Scientist: A lone phenylalanine stands out at this site, on a helix beside a stretch of strand. The target is a UspA-like universal stress protein from Salinarchaeum, possibly just one domain, and the binder is a 63-residue minibinder.

The target sequence is MSYLVPFDDSPLSRTALRRAGEFGRVMDERVVALVVVPPSTDYAREKGWIDPGEPYDADRIERGLRAAAREIAPDAEVRVETTEETDYRASMTTDVVRRIRQVAGDLEASVLFIGTANAGSVVTPVASVGSPVSDDPQYDVHLVRHADEDLAD

The starting binder is MEEEIKRLYDELLEKMREAKRNGKSKREIHRIYLAFQREFQKEYPYYDSARHFNFADMMRKIQ

What are the answers based on?

Colleague: All structures and outcomes are computed, with each effect judged from a predicted interface and nothing measured in a lab.

Scientist: Take glutamate in place of both Lys26 and Gln37, with leucine in place of Ala56. Binder Lys26 pairs with target Asp28 and contacts Val26 and Met27, Gln37 hydrogen bonds to target His142, and Ala56 rests on target Phe23.

Colleague: That is a large predicted loss against the start, with no reliable bound structure. Charge reversal beside target Asp28 or crowding at Phe23 could be responsible.

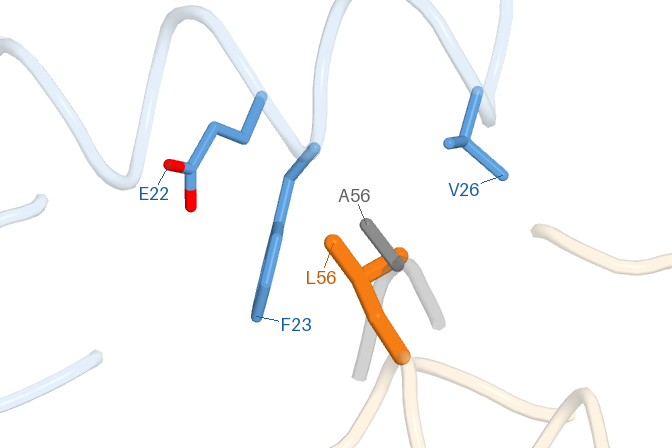
Leucine in place of Ala56 near target Glu22, Phe23 and Val26, with the old side chain gray, the new one orange and target residues blue. These views use one predicted model apiece and draw its polar contacts as dashes; only those that persist from model to model count as bonds in the text.

Scientist: What about aspartate in place of Met1, leucine in place of Met16 and lysine in place of Arg31? Only Arg31 has a steady contact, a salt bridge to target Asp140.

Colleague: This variant scores above the start and becomes the current lead. Lys31 keeps the bridge, the other two stay off the target, and binder Leu34 picks up target Val111. No single mutation clearly explains the gain.

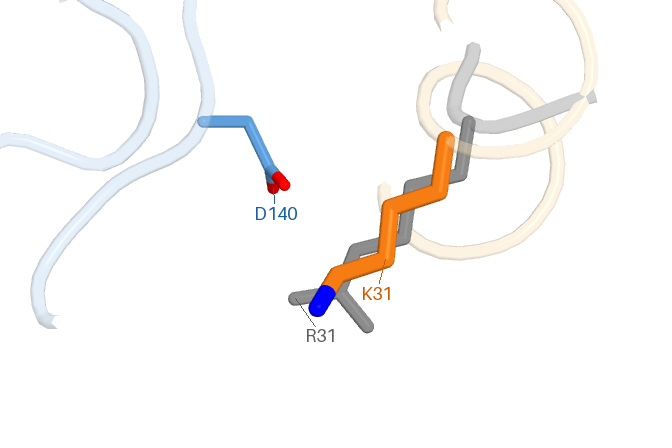
Lysine in place of Arg31, with target Asp140.

Scientist: Suppose we put tryptophan in place of Lys31, threonine in place of Tyr33 and phenylalanine in place of Tyr47. Lys31 holds that bridge, while Tyr33 grazes target Phe23 and His142, and Tyr47 grazes target His146.

Colleague: Predicted binding is much weaker, and the binder has no dependable placement. Tryptophan cannot supply the charge that pairs with target Asp140, which may contribute.

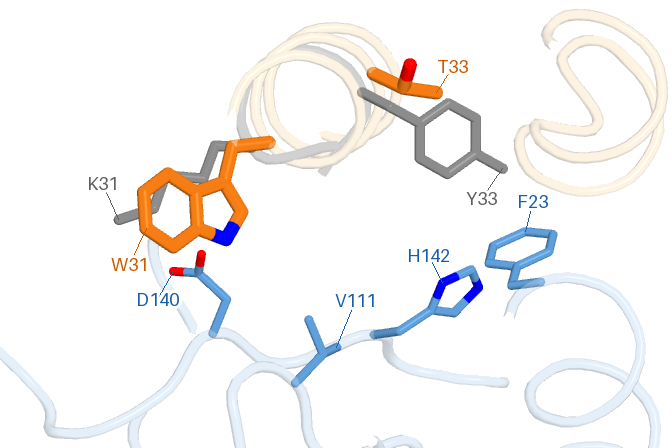
Tryptophan in place of Lys31 and threonine in place of Tyr33, with target Phe23, Val111, Asp140 and His142.

Scientist: And lysine in place of Arg38, which only brushes target Val141?

Colleague: It is predicted to be neutral, so the current lead stands. Lys38 makes no lasting contact, and there was apparently little to lose.

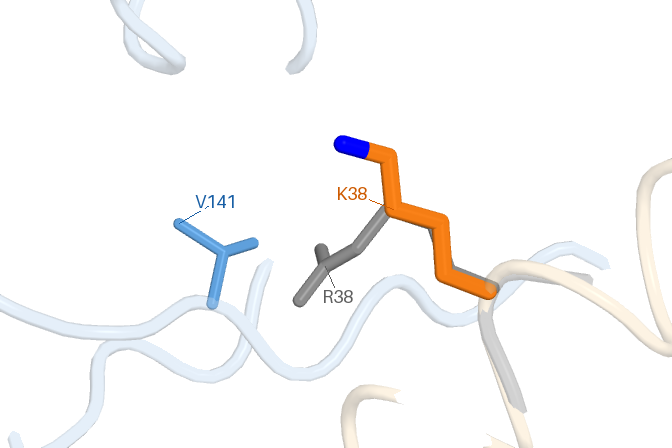
Lysine in place of Arg38, with target Val141.

Scientist: How about glutamate in place of both Gln37 and Arg60, with proline in place of Met59? Gln37 bonds to target His142, Met59 lies against target Val26 and Met27, and Arg60 skims that valine.

Colleague: The variant scores far below the current lead, and the complex is too uncertain to read. Proline may disrupt the binder's third helix, though Glu37 is also suspect, having appeared in an earlier loss.

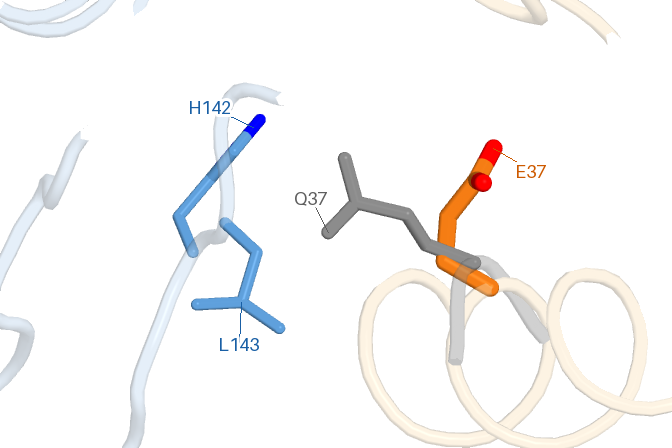
Glutamate in place of Gln37, with target His142 and Leu143.

Scientist: Consider phenylalanine in place of Gln41, tyrosine in place of Arg51 and methionine in place of Arg60. Gln41 hydrogen bonds to the target's Leu143 backbone and leans on Arg145. The binder's arginines lightly touch target Glu149 and Val26, respectively.

Colleague: Together they are predicted to be strongly deleterious. Phe41 still meets both target residues but cannot make the hydrogen bond, and the other two make no steady contact. Binder Pro45 also loses its backbone bond to target His146.

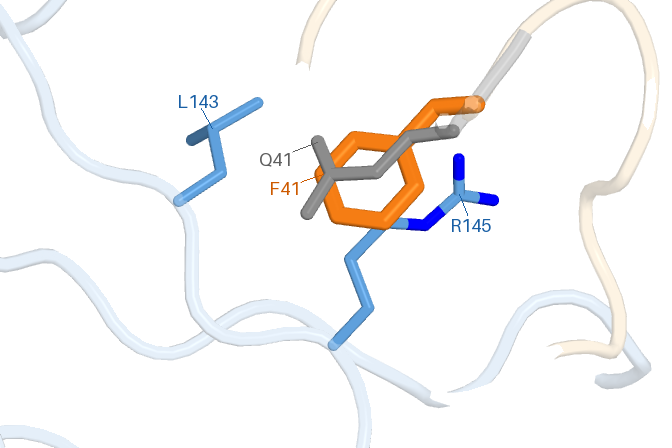
Phenylalanine in place of Gln41, with target Leu143 and Arg145.

Scientist: What if the only mutation is aspartate in place of Gln41, the partner of that target backbone?

Colleague: Predicted binding is weaker. Asp41 stays against target Arg145, but the bonds to target Leu143 and His146 both disappear. Glutamine's reach and hydrogen-donating amide probably suit this strand better than a short acid does.

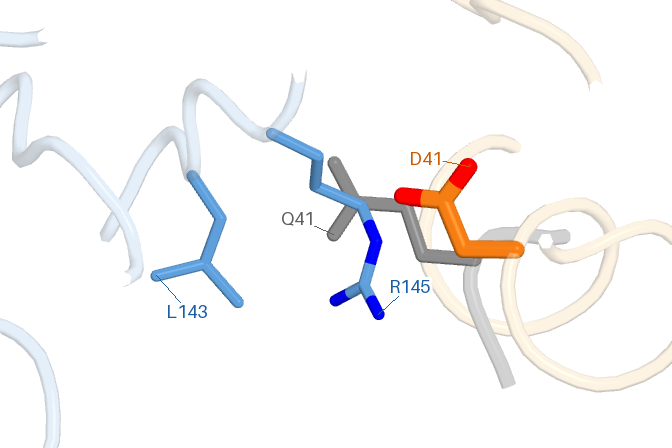
Aspartate in place of Gln41, with target Leu143 and Arg145.

Scientist: Take leucine in place of Gln37, histidine in place of Ala56 and serine in place of Arg60. Gln37 bonds to target His142, Ala56 nestles against target Glu22, Phe23 and Val26, and Arg60 is marginal.

Colleague: A large predicted loss follows, without a trustworthy pose. Histidine may be too bulky against the target helix, but the three effects cannot be separated.

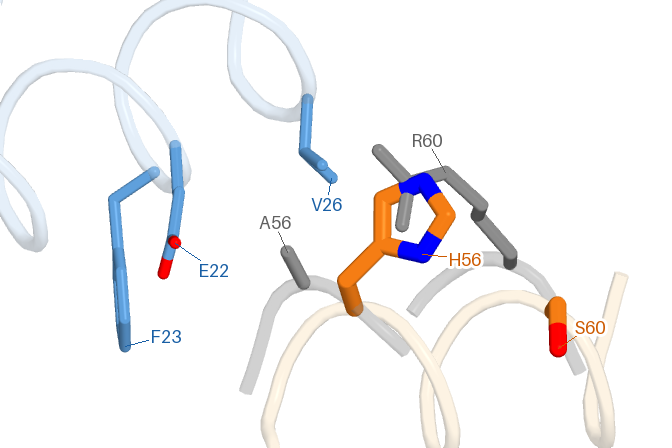
Histidine in place of Ala56 and serine in place of Arg60, with target Glu22, Phe23 and Val26.

Scientist: What does aspartate in place of Ala50 do? That loop alanine sits against target Arg19.

Colleague: It gives a large predicted gain and is carried into the current lead. Asp50 forms a salt bridge with target Arg19 and a hydrogen bond to target His142. One short carboxylate thus links the target's helix and strand, which likely explains the effect.

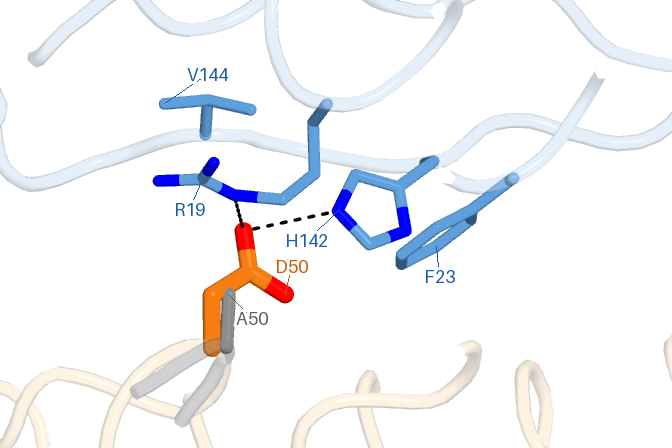
Aspartate in place of Ala50, with target Arg19, Phe23, His142 and Val144.

Scientist: Now leucine in place of Arg27, tyrosine in place of Asp48 and isoleucine in place of Arg60. Arg27 contacts target Ser110, Asp48 lies on target His146 near the like-charged Asp148, and Arg60 grazes target Val26.

Colleague: This scores below the current lead. Tyr48 hydrogen bonds to target Arg19 and Asp148, but binder Asp50 loses its salt bridge, so tyrosine may be competing for the arginine. Leu27 and Ile60 offer little contact.

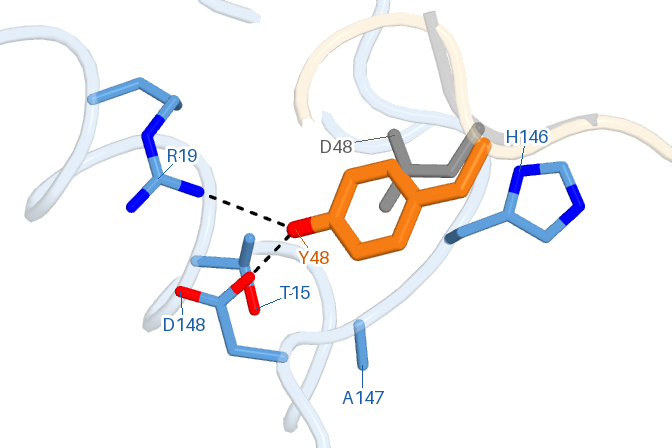
Tyrosine in place of Asp48, with target Thr15, Arg19, His146, Ala147 and Asp148.

Scientist: And phenylalanine in place of both Tyr33 and Leu34, with glutamate in place of Gln41? Tyr33 brushes target His142, Leu34 covers target Val111, Asp140 and His142, and Gln41 holds the target's Leu143 backbone.

Colleague: Predicted binding is far weaker. The phenylalanines keep the same neighbors, and Glu41 gains a salt bridge to target Arg145. Yet the bonds to target Leu143 and His146 vanish again, suggesting that a charge pair cannot replace them.

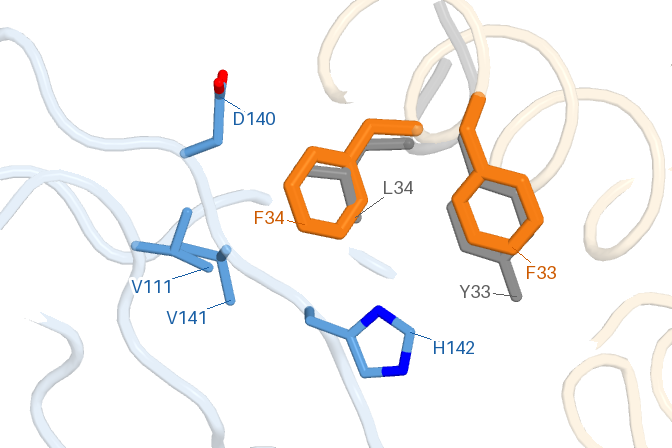
Phenylalanine in place of Leu34 and Tyr33, with target Val111, Asp140, Val141 and His142.

Scientist: Consider leucine in place of His30, serine in place of Gln37, and lysine in place of both Tyr47 and Arg51. His30 hydrogen bonds to target Tyr3 and touches Met27, and Gln37 bonds to target His142 and the Leu143 backbone. Tyr47 skims target His146, and Arg51 has no steady partner.

Colleague: The set is predicted to be beneficial, and all four enter the current lead. Leu30 fits against target Tyr3, Phe23 and Met27, a hydrophobic patch that plausibly suits it. The Lys47 backbone bonds to target His146, and Lys51 pairs with target Asp148, though near the like-charged Arg19. Ser37 hardly touches anything, so the glutamine's bonds seem dispensable here.

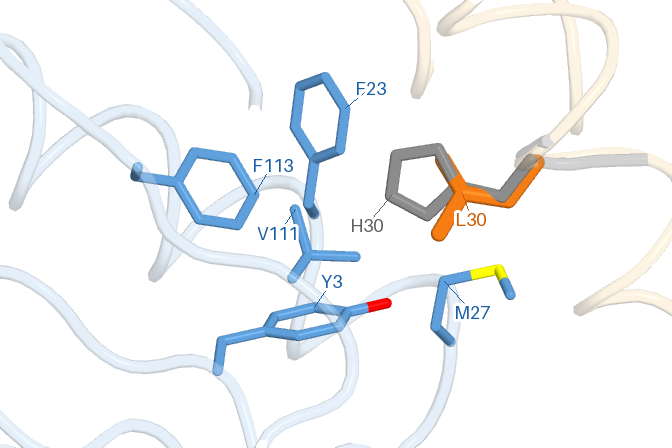
Leucine in place of His30, with target Tyr3, Phe23, Met27, Val111 and Phe113.

Scientist: What about valine in place of Arg27, lysine in place of Ser37, and leucine in place of both Tyr46 and Phe55? Arg27 now touches target Met1, Ser37 and Tyr46 graze target His142 and His146 respectively, and Phe55 rests on target Phe23 and Met27.

Colleague: The predicted loss is large. Lys37 reaches the target's Leu143 backbone and Leu55 keeps its neighbors, but binder Leu30 slips off target Phe23 and Met27. Shrinking the side chain at 55 may loosen that hydrophobic cluster.

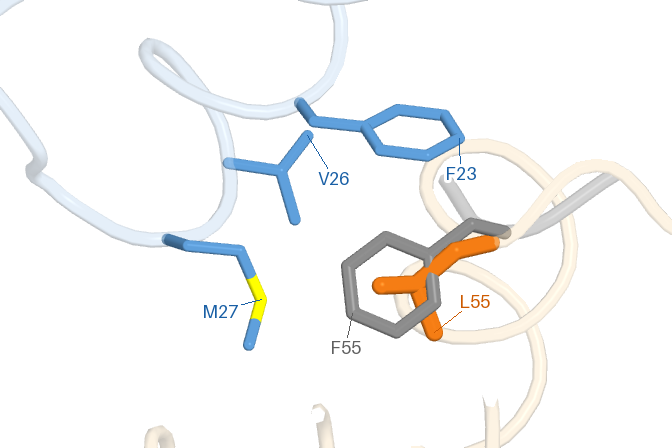
Leucine in place of Phe55, with target Phe23, Val26 and Met27.

Scientist: Suppose the loop takes arginine in place of Lys47, leucine in place of Asp48 and proline in place of Asp50. The first two contact target His146, and Asp50 links target Arg19 and His142.

Colleague: That scores far below the current lead. Arg47 and Pro50 only brush the target, and Leu48 loses steady contact. Removing the carboxylate at 50 is a likely cause, though proline could also reshape the loop.

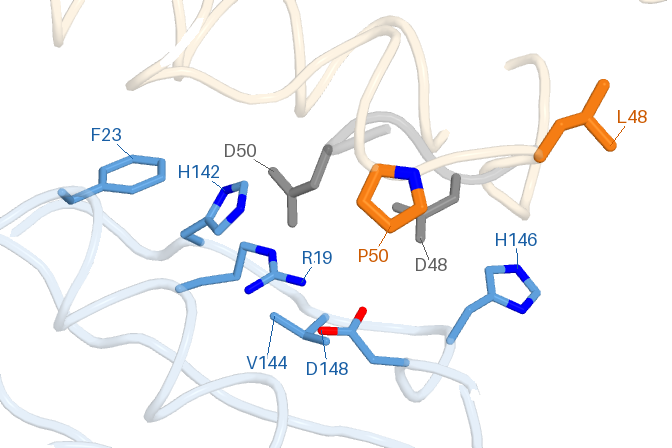
Proline in place of Asp50 and leucine in place of Asp48, with target Arg19, Phe23, His142, Val144, His146 and Asp148.

Scientist: And glutamate in place of Lys51, which pairs with target Asp148 near Arg19?

Colleague: The predicted effect is negligible, and Lys51 stays. Glu51 has no steady partner, so the bridge seems to be worth little, perhaps because repulsion from target Arg19 offsets it.

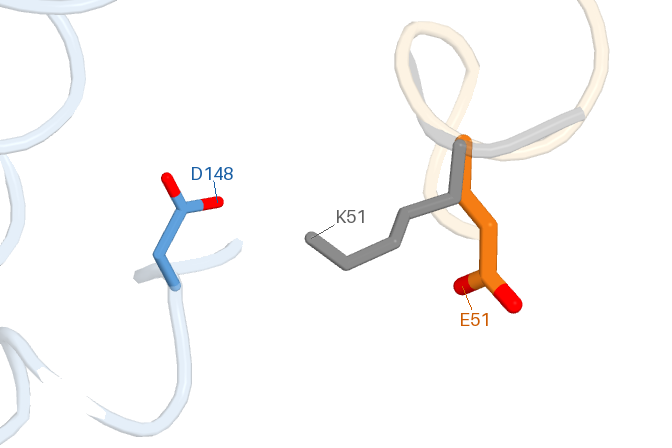
Glutamate in place of Lys51, with target Asp148.

Scientist: How does arginine in place of Asp48 fare? The aspartate lies on target His146, close to the target's acidic Asp148.

Colleague: It scores level with the current lead, which keeps Asp48. Arg48 retains the histidine contact and bonds to the target's Ala147 backbone. Charge here appears to matter little.

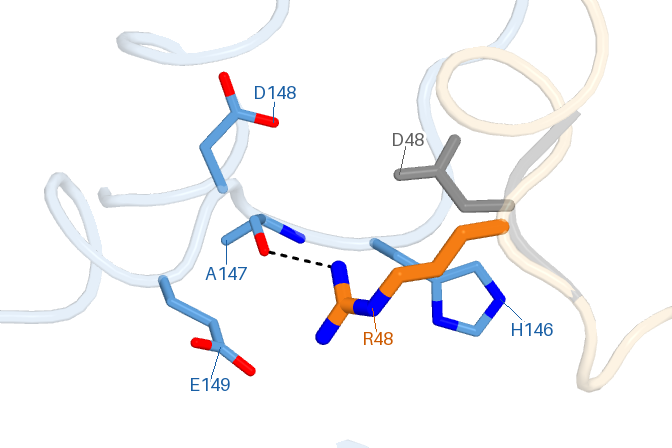
Arginine in place of Asp48, with target His146, Ala147, Asp148 and Glu149.

Scientist: Take isoleucine in place of both Tyr33 and Met59, tyrosine in place of Asp50 and phenylalanine in place of Ala56. Tyr33 meets target Phe23, Asp50 holds target Arg19 and His142, Met59 lies on target Val26, and Ala56 now just grazes it.

Colleague: The combination is predicted to be highly deleterious. Tyr50 still bonds to target His142, and all four touch target Phe23. However, the salt bridge to target Arg19 goes, as do bonds to the target's Val26 and Leu143 backbones. The added bulk may push the binder out of position.

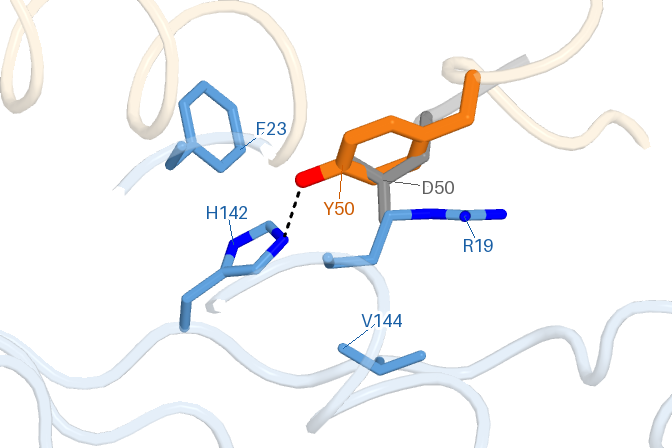
Tyrosine in place of Asp50, with target Arg19, Phe23, His142 and Val144.

Scientist: What of tyrosine in place of Arg27, asparagine in place of Gln41 and serine in place of Asp50? Arg27 touches target Met1, Gln41 bonds to target Leu143 and Arg145, and Asp50 to target Arg19 and His142.

Colleague: Predicted binding is weaker. Tyr27 finds target Met27 and Glu29, and Asn41 bonds to target Arg145 but misses Leu143, probably being too short. Ser50 merely rests on target His142. Either shortened side chain could account for the loss.

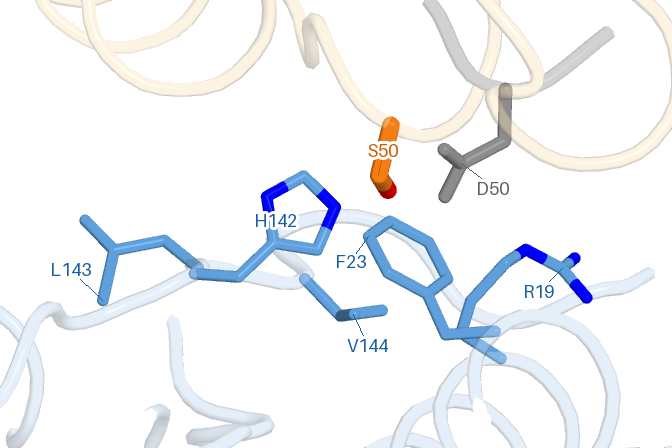
Serine in place of Asp50, with target Arg19, Phe23, His142, Leu143 and Val144.

Scientist: And glutamine in place of Pro45, tyrosine in place of Asp48 and isoleucine in place of Ala56? The Pro45 backbone bonds to target His146, Asp48 lies against that histidine, and Ala56 skims target Val26.

Colleague: The result is a large predicted loss. Ile56 presses on target Glu22, Phe23 and Val26, while Gln45 and Tyr48 make no steady contact and binder Lys47 releases target His146. Proline may have been holding the loop in shape.

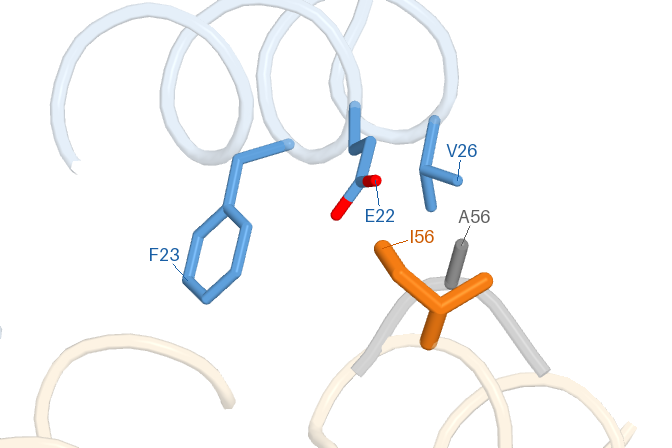
Isoleucine in place of Ala56, with target Glu22, Phe23 and Val26.

Scientist: Which design comes out best overall?

Colleague: The one carrying Asp1, Leu16, Leu30, Lys31, Ser37, Lys47, Asp50 and Lys51. It scores far above the start, and its predicted interface is confident.

Its sequence is DEEEIKRLYDELLEKLREAKRNGKSKREILKIYLAFSREFQKEYPYKDSDKHFNFADMMRKIQ

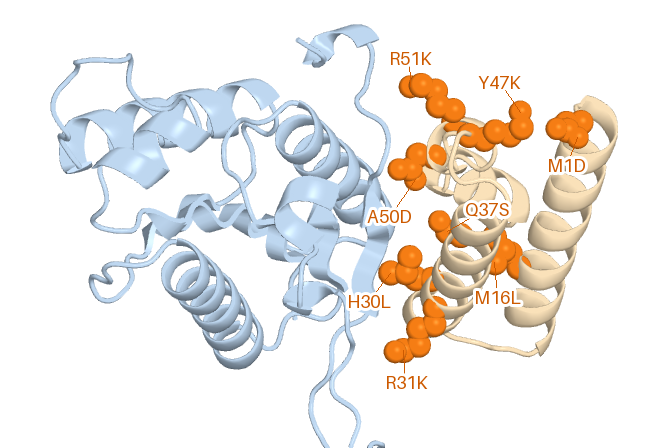
The whole final complex, with the target pale blue, the binder pale orange and side chains that differ from the start as orange spheres.

Scientist: So what does this target want from a binder?

Colleague: The predictions favor aspartate at binder position 50, between target Arg19 and His142, and glutamine at 41, reaching the target's Leu143 backbone. Single mutations support both.

The remaining preferences are inferred from contacts and combined mutations. Binder Leu30, Tyr33, Phe55 and Met59 cover the hydrophobic patch of target Tyr3, Phe23, Val26 and Met27, with binder Lys26 bonding to the backbone at its edge. Leucine at 34 suits target Val111 and His142, a positive side chain at 31 suits target Asp140, and the binder's loop around Pro45 offers backbone bonds to target His146. Binder positions 38, 48 and 51 tolerate the charged substitutions tried singly.

The predictions argue against enlarging binder Ala56, putting proline in the third helix, or giving up the polar bonds at 41 and 50 for extra packing or a salt bridge elsewhere.